# Side-chain replacements in a minibinder for an ArsR-type protein

## The starting design

The starting design is a helical minibinder of 94 residues that has no well-defined position on its target, an HTH arsR-type domain-containing protein from an unclassified Tessaracoccus. The target sequence may represent a single domain. All structures and binding effects described here are calculated, not measured.

Target: MCPVKRHEIAFPPAANQLDVAAGLFRAMADPTRLLLMVALLRAELSVGELVERCGRPQSTVSRQLAVLRQAGLLTARRDGAHVHYRLTNIHVADMLTQALGHAEHLAGNLPHDHASE

Starting design: SDEYDFFDDLDDDIWDAKDDFYEEAQEKVEKVKTPKEAKALAKEILSKAEKLADDAVKKLKKSGKGSSKAVKGFNDVVLEQAGWLLEELAEKLQ

The predicted pose of the binder on its target:
């Protein structure tokens, strides 16, 4: 995995930056929404493709995509009569990847694997 | 939590109806061949979008959950998707 240059954050942050960041985390605080975002890490996908990949009902996928889009975590693009979704930018993708990478460590693969061996 | 709870105020069946509307309309847009068919389909799309909006209002009132933001948010999604269908319909006949 290649190192990624970190975005420099001023202290104190811009006036509304903390509120916006908190909103992003609240929108991500759902396993179905996280699953949808993971599916979008590598490709733009239609609702049908997301339903197929995530194994969730179409109404659930549609509702959760609307939440993520309103929060600015993904964008929609028209391709003819079809709609495709993607993560907004590399910062969103990096945030998701880092959160899941840390969650993998916390799930105990390192401490419990070592202790049980 | 308050910012995104309003999408949960509407039942899954209203979201299912929106998805059914869009999927059916997509199929019809792809099959349209003449300006007469396109004009008829455009009227159908707008009529069904209006019905979805009306149904969302009725469902919200029936549930006792009173967020006008939920209806507005849902209707914004419906109008956006109807607009994309109408744009594709117009482009298909150029």
């Amino acid at each position: 995995m290649c190192p990624v240059k970190r975005h420099e954050i001023a202290f104190p942050p811009a006036a509304n930056q903390l509120d916006v960041a908190a909103g992003l985390f609240r929108a991500m605080a759902d396993p179905t929404r996280l699953l949808l975002m993971v599916a979008l890490l590598r490709a733009e996908l239609s609702v049908g493709e997301l339903v197929e990949r995530c194994g969730r009902p179409q109404s659930t996928v549609s509702r959760q995509l609307a939440v993520l889009r309103q929060a600015g975590l993904l964008t929609a693009r028209r391709d003819g009569a079809h709609v495709h979704y993607r993560l907004t930018n590399i910062h969103v993708a990096d945030m998701l990847t880092q959160a899941l990478g840390h969650a993998e460590h916390l799930a105990g693969n390192l401490p419990h694997d070592h202790a049980s061996e | 939590s308050d910012e995104y709870d309003f999408f949960d105020d509407l039942d899954d069946d209203i979201w299912d109806a929106k998805d059914d509307f869009y999927e059916e309309a997509q199929e019809k847009v792809e099959k349209v061949k003449t300006p007469k068919e396109a004009k008829a389909l455009a009227k159908e799309i707008l009529s069904k979008a209006e019905k979805l909006a009306d149904d969302a209002v009725k469902k919200l009132k029936k549930s006792g959950k009173g967020s006008s933001k939920a209806v507005k948010g849902f209707n914004d999604v419906v109008l956006e998707q109807a607009g994309w269908l109408l744009e594709e319909l117009a482009e298909k006949l150029q």

Every replacement is in the binder, and each mutant is built on and compared with the working design, the best one so far.

## Helix 2, helix 4 and the loop after helix 1

The first mutant, Asp19→Met/Glu80→Pro/Leu85→Ile, changes helices 2 and 4 at positions with no assignable contacts. The predicted effect is negative, and the binder remains unplaced. Proline may disturb helix 4, but there are no contacts to explain the result.

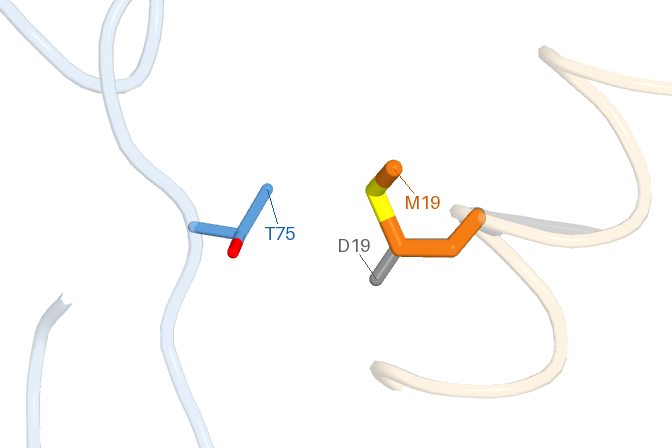
Asp19→Met near target Thr75, with the old binder laid onto the new pose; in close-ups the old side chain is gray, the new one orange and target residues blue. In every panel, a dashed line is a polar contact in that particular model; the text goes by what most predictions agree on, which may be fewer bonds.

Leu10→Val/Gln81→His alters the loop and helix 4, again without known contacts. Here the predicted effect is positive, and the mutant becomes the working design. The binder now takes a defined position, with Val10 grazing target Arg63 and His81 grazing target Tyr85. Such light contacts hardly explain the gain.

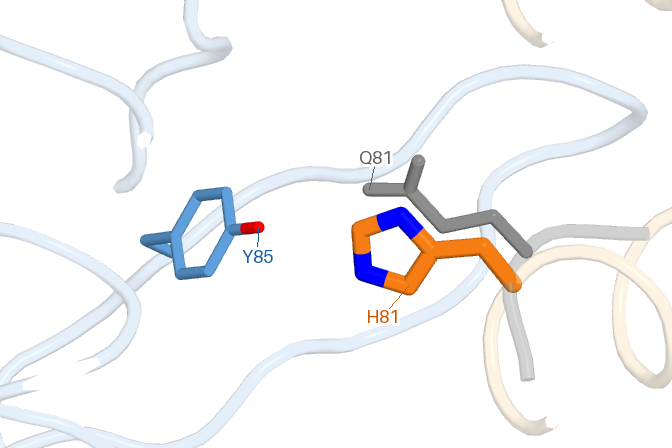
Gln81→His beside target Tyr85.

## Helix 1 and the acidic positions

Tyr4→Ser/Asp16→Tyr replaces a helix 1 ring that rests against target Gly23, Ala27, Gln70 and Ala71, and a helix 2 carboxylate hydrogen-bonded to target Ser59. The pair has a negative predicted effect, and the docking becomes uncertain. Serine probably leaves the ring's site underfilled, while tyrosine may crowd the polar contact.

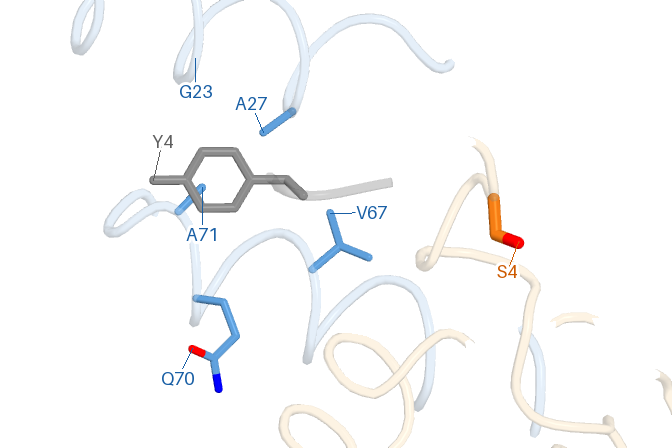
Tyr4→Ser laid onto the earlier pose, with target Gly23, Ala27, Gln70 and Ala71.

Tyr4→Phe/Glu80→Leu removes the hydroxyl from that ring and the charge from Glu80, which forms a salt bridge with target Arg69. The predicted effect is strongly negative, with no reliable placement. Leucine cannot pair with arginine, though the missing hydroxyl could also matter.

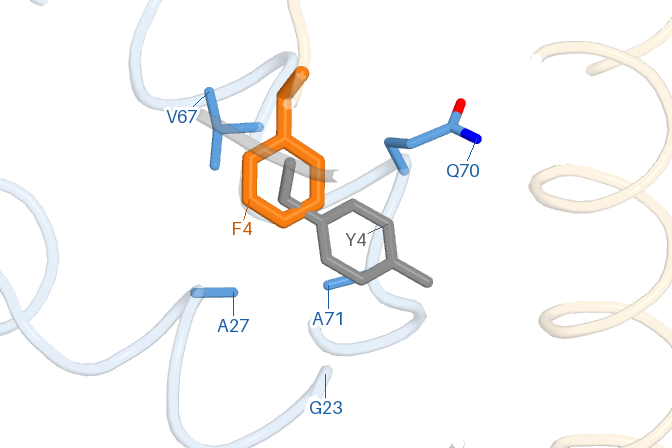
Tyr4→Phe among target Gly23, Ala27, Val67, Gln70 and Ala71.

In Asp19→Pro/Glu80→Lys, the same salt bridge is altered along with Asp19, which lies against target Gln58 and hydrogen-bonds to target Ser62. A large negative effect is predicted, and the binder loses its position. Proline could distort helix 2, and lysine would bring a like charge toward the arginine.

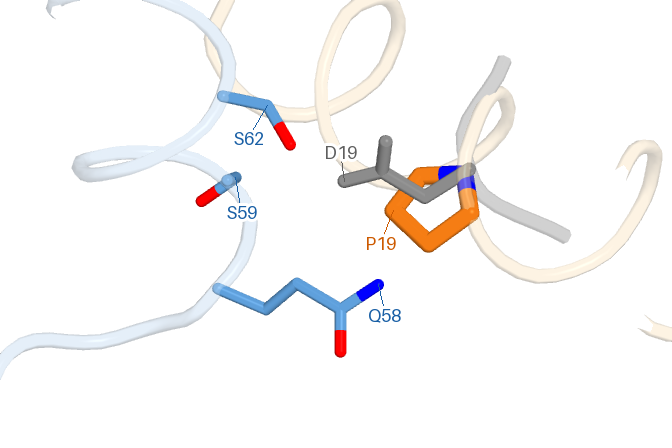
Asp19→Pro laid onto the earlier pose, with target Gln58, Ser59 and Ser62.

Glu30→Gln/Glu80→Asp neutralizes a helix 2 residue that touches and hydrogen-bonds to target His82, and shortens the partner of target Arg69. The predicted effect is sharply negative, and no dependable pose remains. Charge at position 30 or reach at position 80 may be important.

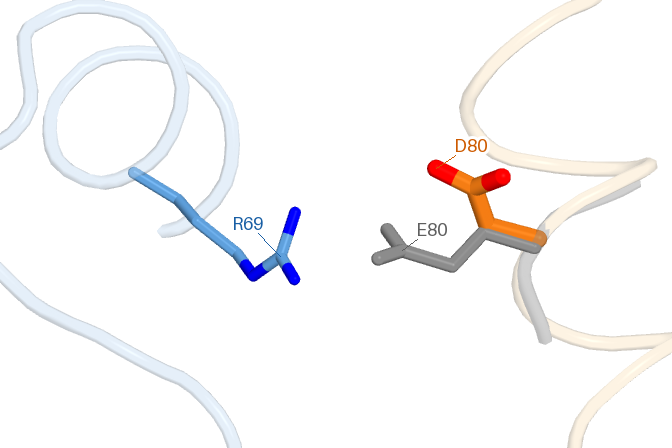
Glu80→Asp laid onto the earlier pose, with target Arg69.

Asp19→Ser/Glu23→Met changes neighbors along helix 2 that hydrogen-bond to target Ser62 and Gln58, respectively. For this pair the predicted effect is very negative, leaving the complex unresolved. A shorter side chain and a nonpolar one presumably serve this polar patch poorly.

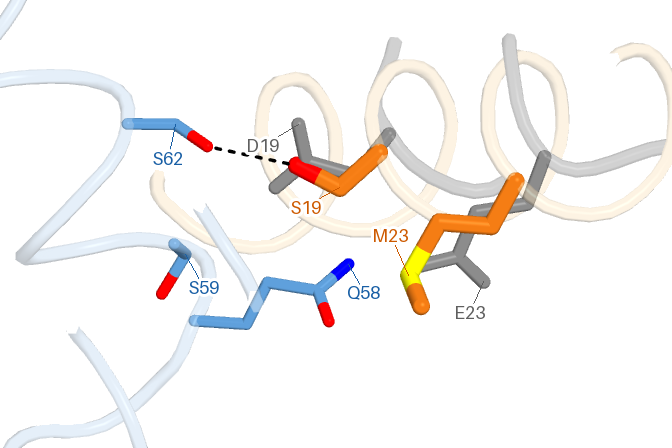
Asp19→Ser/Glu23→Met near target Gln58, Ser59 and Ser62.

Asp2→Ser/Glu91→Lys acts near both ends of the binder, where the acids form salt bridges with target Arg26 and Arg78, respectively. The predicted effect is about neutral, and the working design stays. Ser2 only brushes Arg26, and Lys91 sits near the like charge of Arg78. Binder Glu88 also loses its bridge to Arg78, and binder Val29 its contact with target Ala81. These outlying interactions appear dispensable.

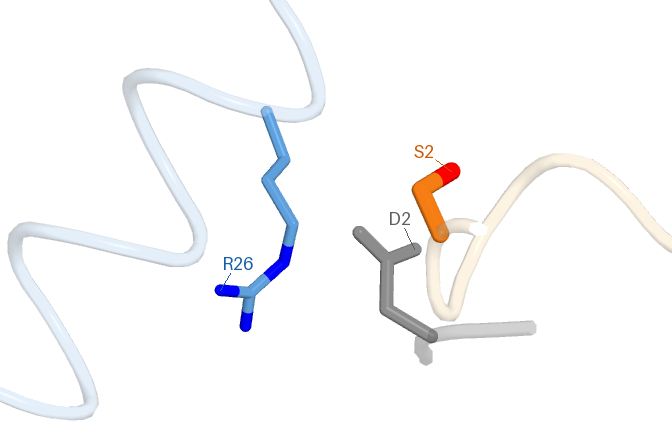
Asp2→Ser beside target Arg26.

Asp19→Asn/Glu23→Arg returns to the acids facing target Ser62 and Gln58. The predicted effect is heavily negative, and the binder no longer settles. Asparagine preserves much of aspartate's shape, so the long, cationic arginine is the likelier cause, although it is not tested alone.

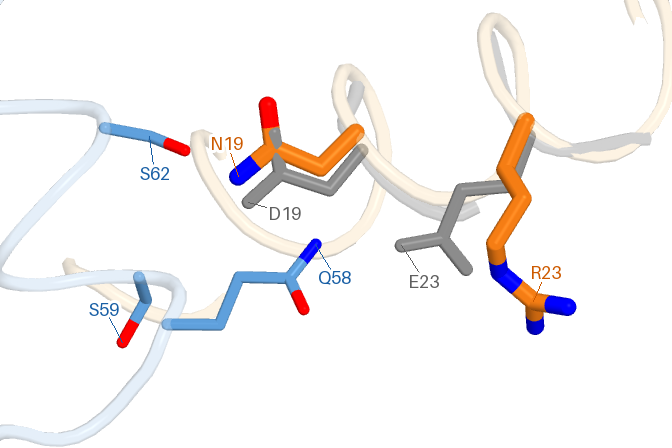
Asp19→Asn/Glu23→Arg laid onto the earlier pose, with target Gln58, Ser59 and Ser62.

## Aromatic contacts and the target's strands

Tyr4→Phe/Trp15→Phe trims both the ring beside target Ala27 and a helix 2 indole that covers target Ser59, Ser62, Arg63 and Ala66. Together they give a negative predicted effect and an uncertain pose. Phenylalanine lacks the hydrogen-bonding group of either residue and offers less surface than tryptophan, which may account for this.

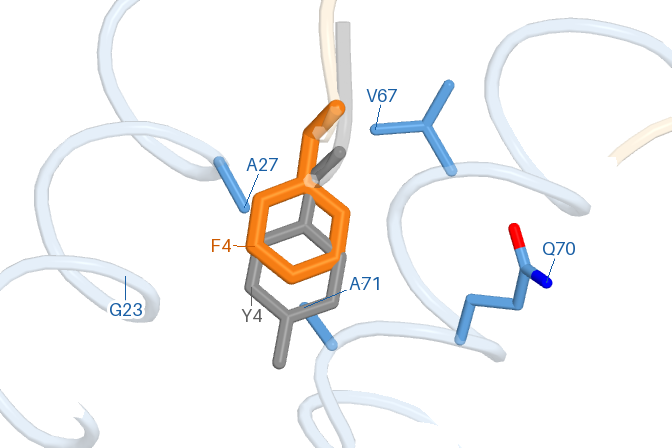
Tyr4→Phe with target Gly23, Ala27, Val67, Gln70 and Ala71.

Asp16→Asn/Glu23→Leu/Glu80→Tyr replaces the partners of target Ser59, Gln58 and Arg69. The predicted effect is negative, without a trustworthy docking. Losing these acids together probably reduces complementarity to an arginine-rich surface.

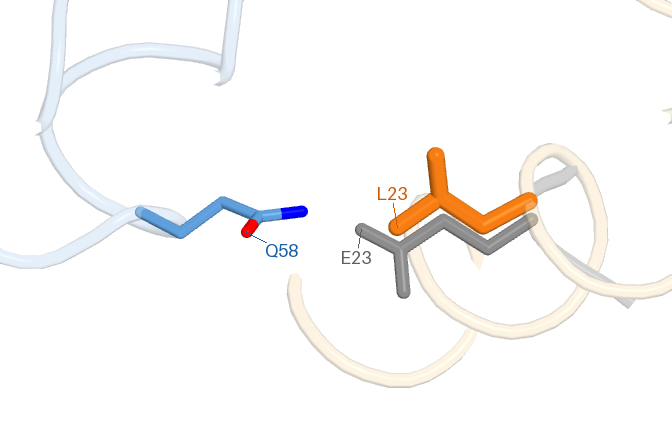
Glu23→Leu laid onto the earlier pose, with target Gln58.

Asp2→Glu/Glu30→Lys lengthens the partner of target Arg26 and reverses the charge beside target His82. The calculation gives a strongly negative effect and no settled position. Because position 2 tolerated serine earlier, lysine is the more plausible cause.

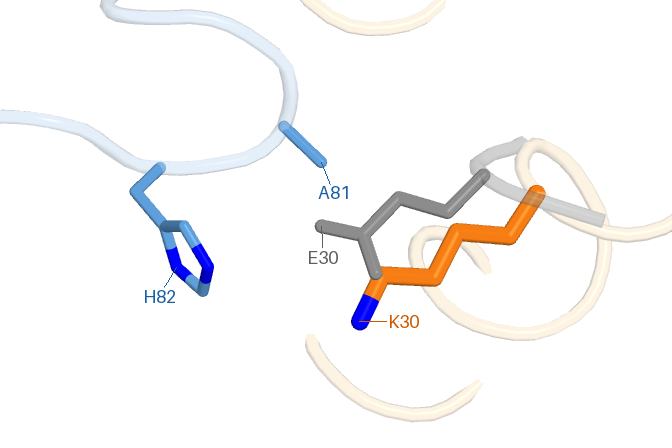
Glu30→Lys near target Ala81 and His82.

Val77→Leu/Glu88→Ile changes helix 4, where Val77 skims target Ala66 and Glu88 bridges to target Arg78 while resting on the target's Gly80–Ala81 turn. The predicted effect is negligible, and the mutant is set aside. Leu77 lightly touches Ala66 and target Arg69, and Ile88 lies against Arg78 and the turn. Binder Tyr4 gains contact with target Val67. At Ala81, binder Glu30 gains contact while binder Val29 loses it and binder Gln26 loses a hydrogen bond. Added packing may offset the lost polar interactions.

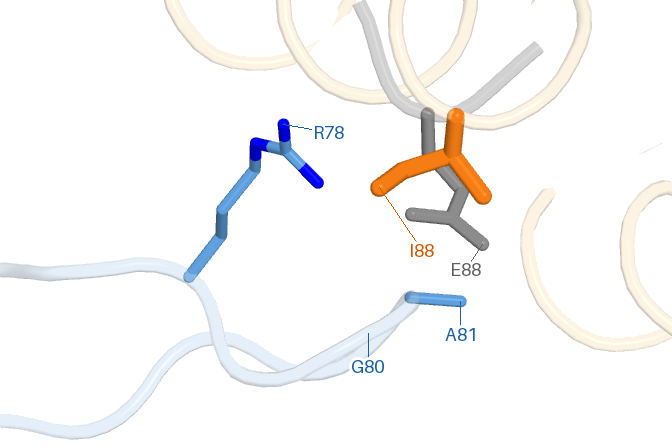
Glu88→Ile against target Arg78, Gly80 and Ala81.

Tyr4→Phe/Glu30→Asp pairs removal of the hydroxyl near target Gly23 with shortening of the acid at target His82. Its predicted effect is markedly negative, and placement is again unreliable. Every mutant containing Phe4 has lost its pose, which suggests a role for the hydroxyl without isolating it.

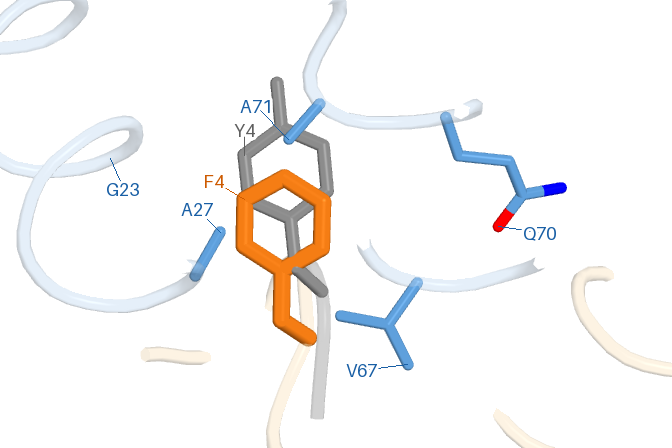
Tyr4→Phe beside target Gly23, Ala27, Val67, Gln70 and Ala71.

In Tyr22→Leu/Glu23→Asp, the helix 2 tyrosine starts out against target Val83, hydrogen-bonded to the backbone of target Ala81, and the glutamate bonds to target Gln58. The predicted effect is negative by a wide margin, and the pose dissolves. Leucine supplies neither ring nor hydroxyl, and aspartate may fall short of Gln58.

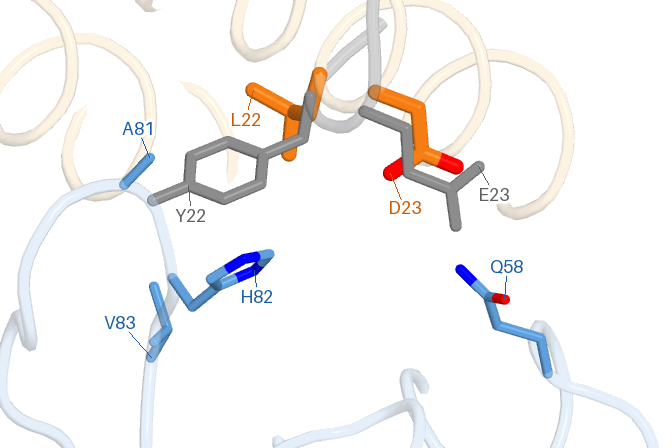
Tyr22→Leu/Glu23→Asp with target Gln58, Ala81, His82 and Val83.

Ile14→Ser/Gln26→Ala shrinks two helix 2 residues. Ile14 has no lasting target contact, whereas Gln26 touches target Ala81 and hydrogen-bonds to its backbone and to target His82. A positive effect is predicted, and both replacements enter the working design. Ser14 stays off the interface, and Ala26 keeps only the packing on Ala81, which binder Tyr22 now shares. Binder Asp16 gains a bond to the backbone of target Ser59, and Asp19 takes over from Glu23 in bonding to target Gln58. The smaller side chains may let helix 2 reseat.

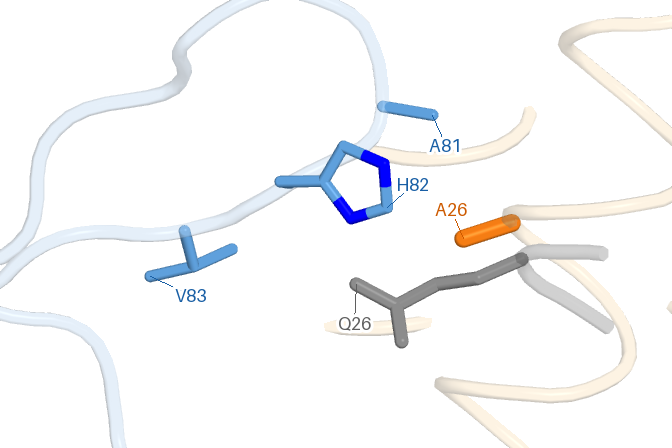
Gln26→Ala near target Ala81, His82 and Val83.

## The face around target Gln58 and Arg63

Asp8→Glu/Glu88→Gly lengthens a helix 1 acid bridged to target Arg63 and removes the side chain that meets target Arg78 and the turn. The predicted effect is positive, so the pair is carried forward. Glu8 lies along Arg63 and hydrogen-bonds to target Gln64, and the backbones of binder Phe7 and Val10 now bond to Arg63. Gly88 hardly reaches Arg78, binder Glu87 loses its bridge there, and binder Tyr22 exchanges its bond to target Ala81 for packing on target His82. The new network around Arg63 plausibly outweighs these losses.

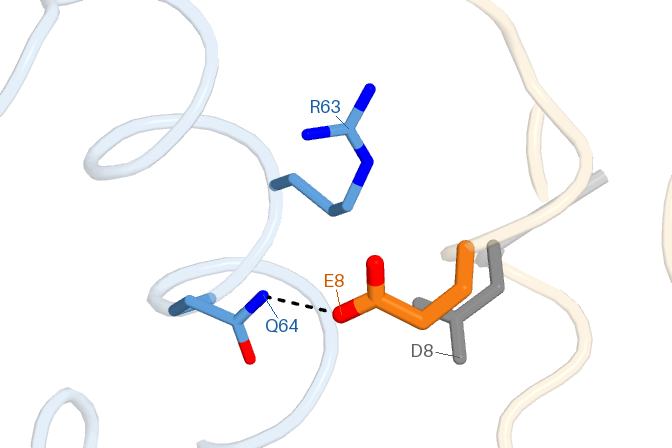
Asp8→Glu with target Arg63 and Gln64.

Glu3→Val/Trp15→Phe changes a helix 1 residue with no persistent contact and the indole spanning target Ser59 to Ala66. This mutant has a negative predicted effect. Val3 meets target Gln70, and Phe15 keeps the indole's partners. Binder Asp16 gains packing on Ser59 and binder Lys18 a bond to target Ser62, but binder Glu8 loses target Arg63 and Gln64. The smaller ring may support that neighboring network less well.

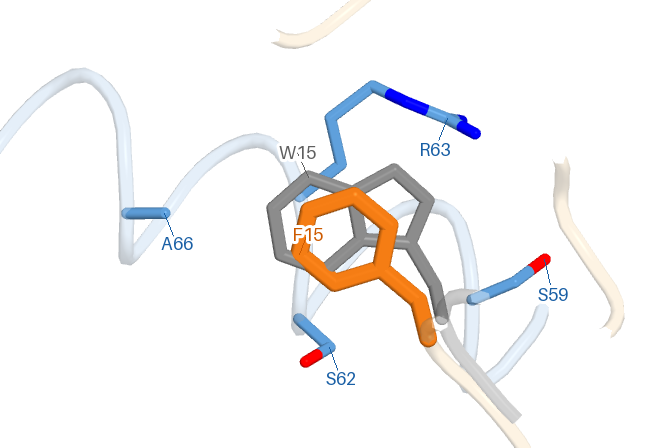
Trp15→Phe against target Ser59, Ser62, Arg63 and Ala66.

Glu3→Val/Asp19→Asn/Glu30→Asp combines the same noncontacting position with Asp19, bonded to target Gln58 and Ser62, and Glu30, which now only grazes target Gly80. The predicted effect is positive, and all three are retained. Val3 packs against target Gln70, Asn19 keeps Gln58 but releases Ser62, and Asp30 touches and hydrogen-bonds to target His82. Binder Asp20 gains a bond to Gln58, and binder Tyr22 returns from His82 to the backbone of target Ala81, while binder Trp84 loses a backbone bond to target Arg78. Each replacement appeared earlier in an unfavorable mutant, so its companions or the background probably mattered there.

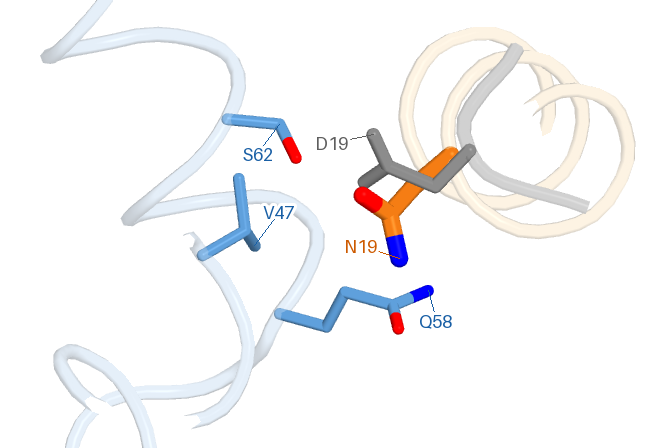
Asp19→Asn near target Val47, Gln58 and Ser62.

## The complete interface

This last mutant is the best design overall. It ranks far above the start in the predictions and has a confidently modelled interface. It carries Glu3→Val/Asp8→Glu/Leu10→Val/Ile14→Ser/Asp19→Asn/Gln26→Ala/Glu30→Asp/Gln81→His/Glu88→Gly.

Final design: SDVYDFFEDVDDDSWDAKNDFYEEAAEKVDKVKTPKEAKALAKEILSKAEKLADDAVKKLKKSGKGSSKAVKGFNDVVLEHAGWLLEGLAEKLQ

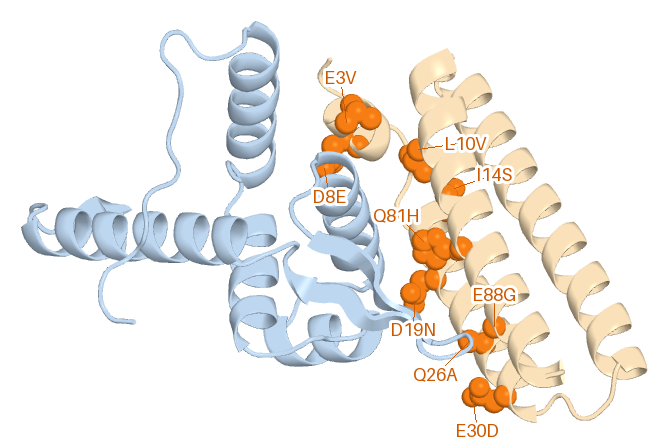
The final complex, with the target pale blue, the binder pale orange and side chains that differ from the start as orange spheres.

Because replacements always come in groups, preferences at single positions are inferences. The predictions favor large aromatic side chains at the center of the binder's contacts. Tyr4 packs against target Ala27, Val67 and Ala71 and bonds to the backbone of target Gly23, while Trp15 covers the target helix from Ser59 to Ala66 and Tyr22 meets target Ala81 and Val83. Phe7 and Trp84, never varied, add packing around target Val67 and Arg69, respectively.

Around these rings, the predictions favor polar binder residues: Glu8 at target Gln64, Asp12 at target Arg63, Asp16, Asn19 and Asp20 at target Gln58, Asp30 at target His82, and Glu80 at target Arg69. Small side chains suit binder positions 26 and 88 beside the target's turn, and the salt bridges from binder positions 2 and 91 seem optional. The predictions disfavor mutants that trim the rings at positions 4, 15 or 22, replace Glu80, put proline within a helix, or place a positive charge at position 23 or 30.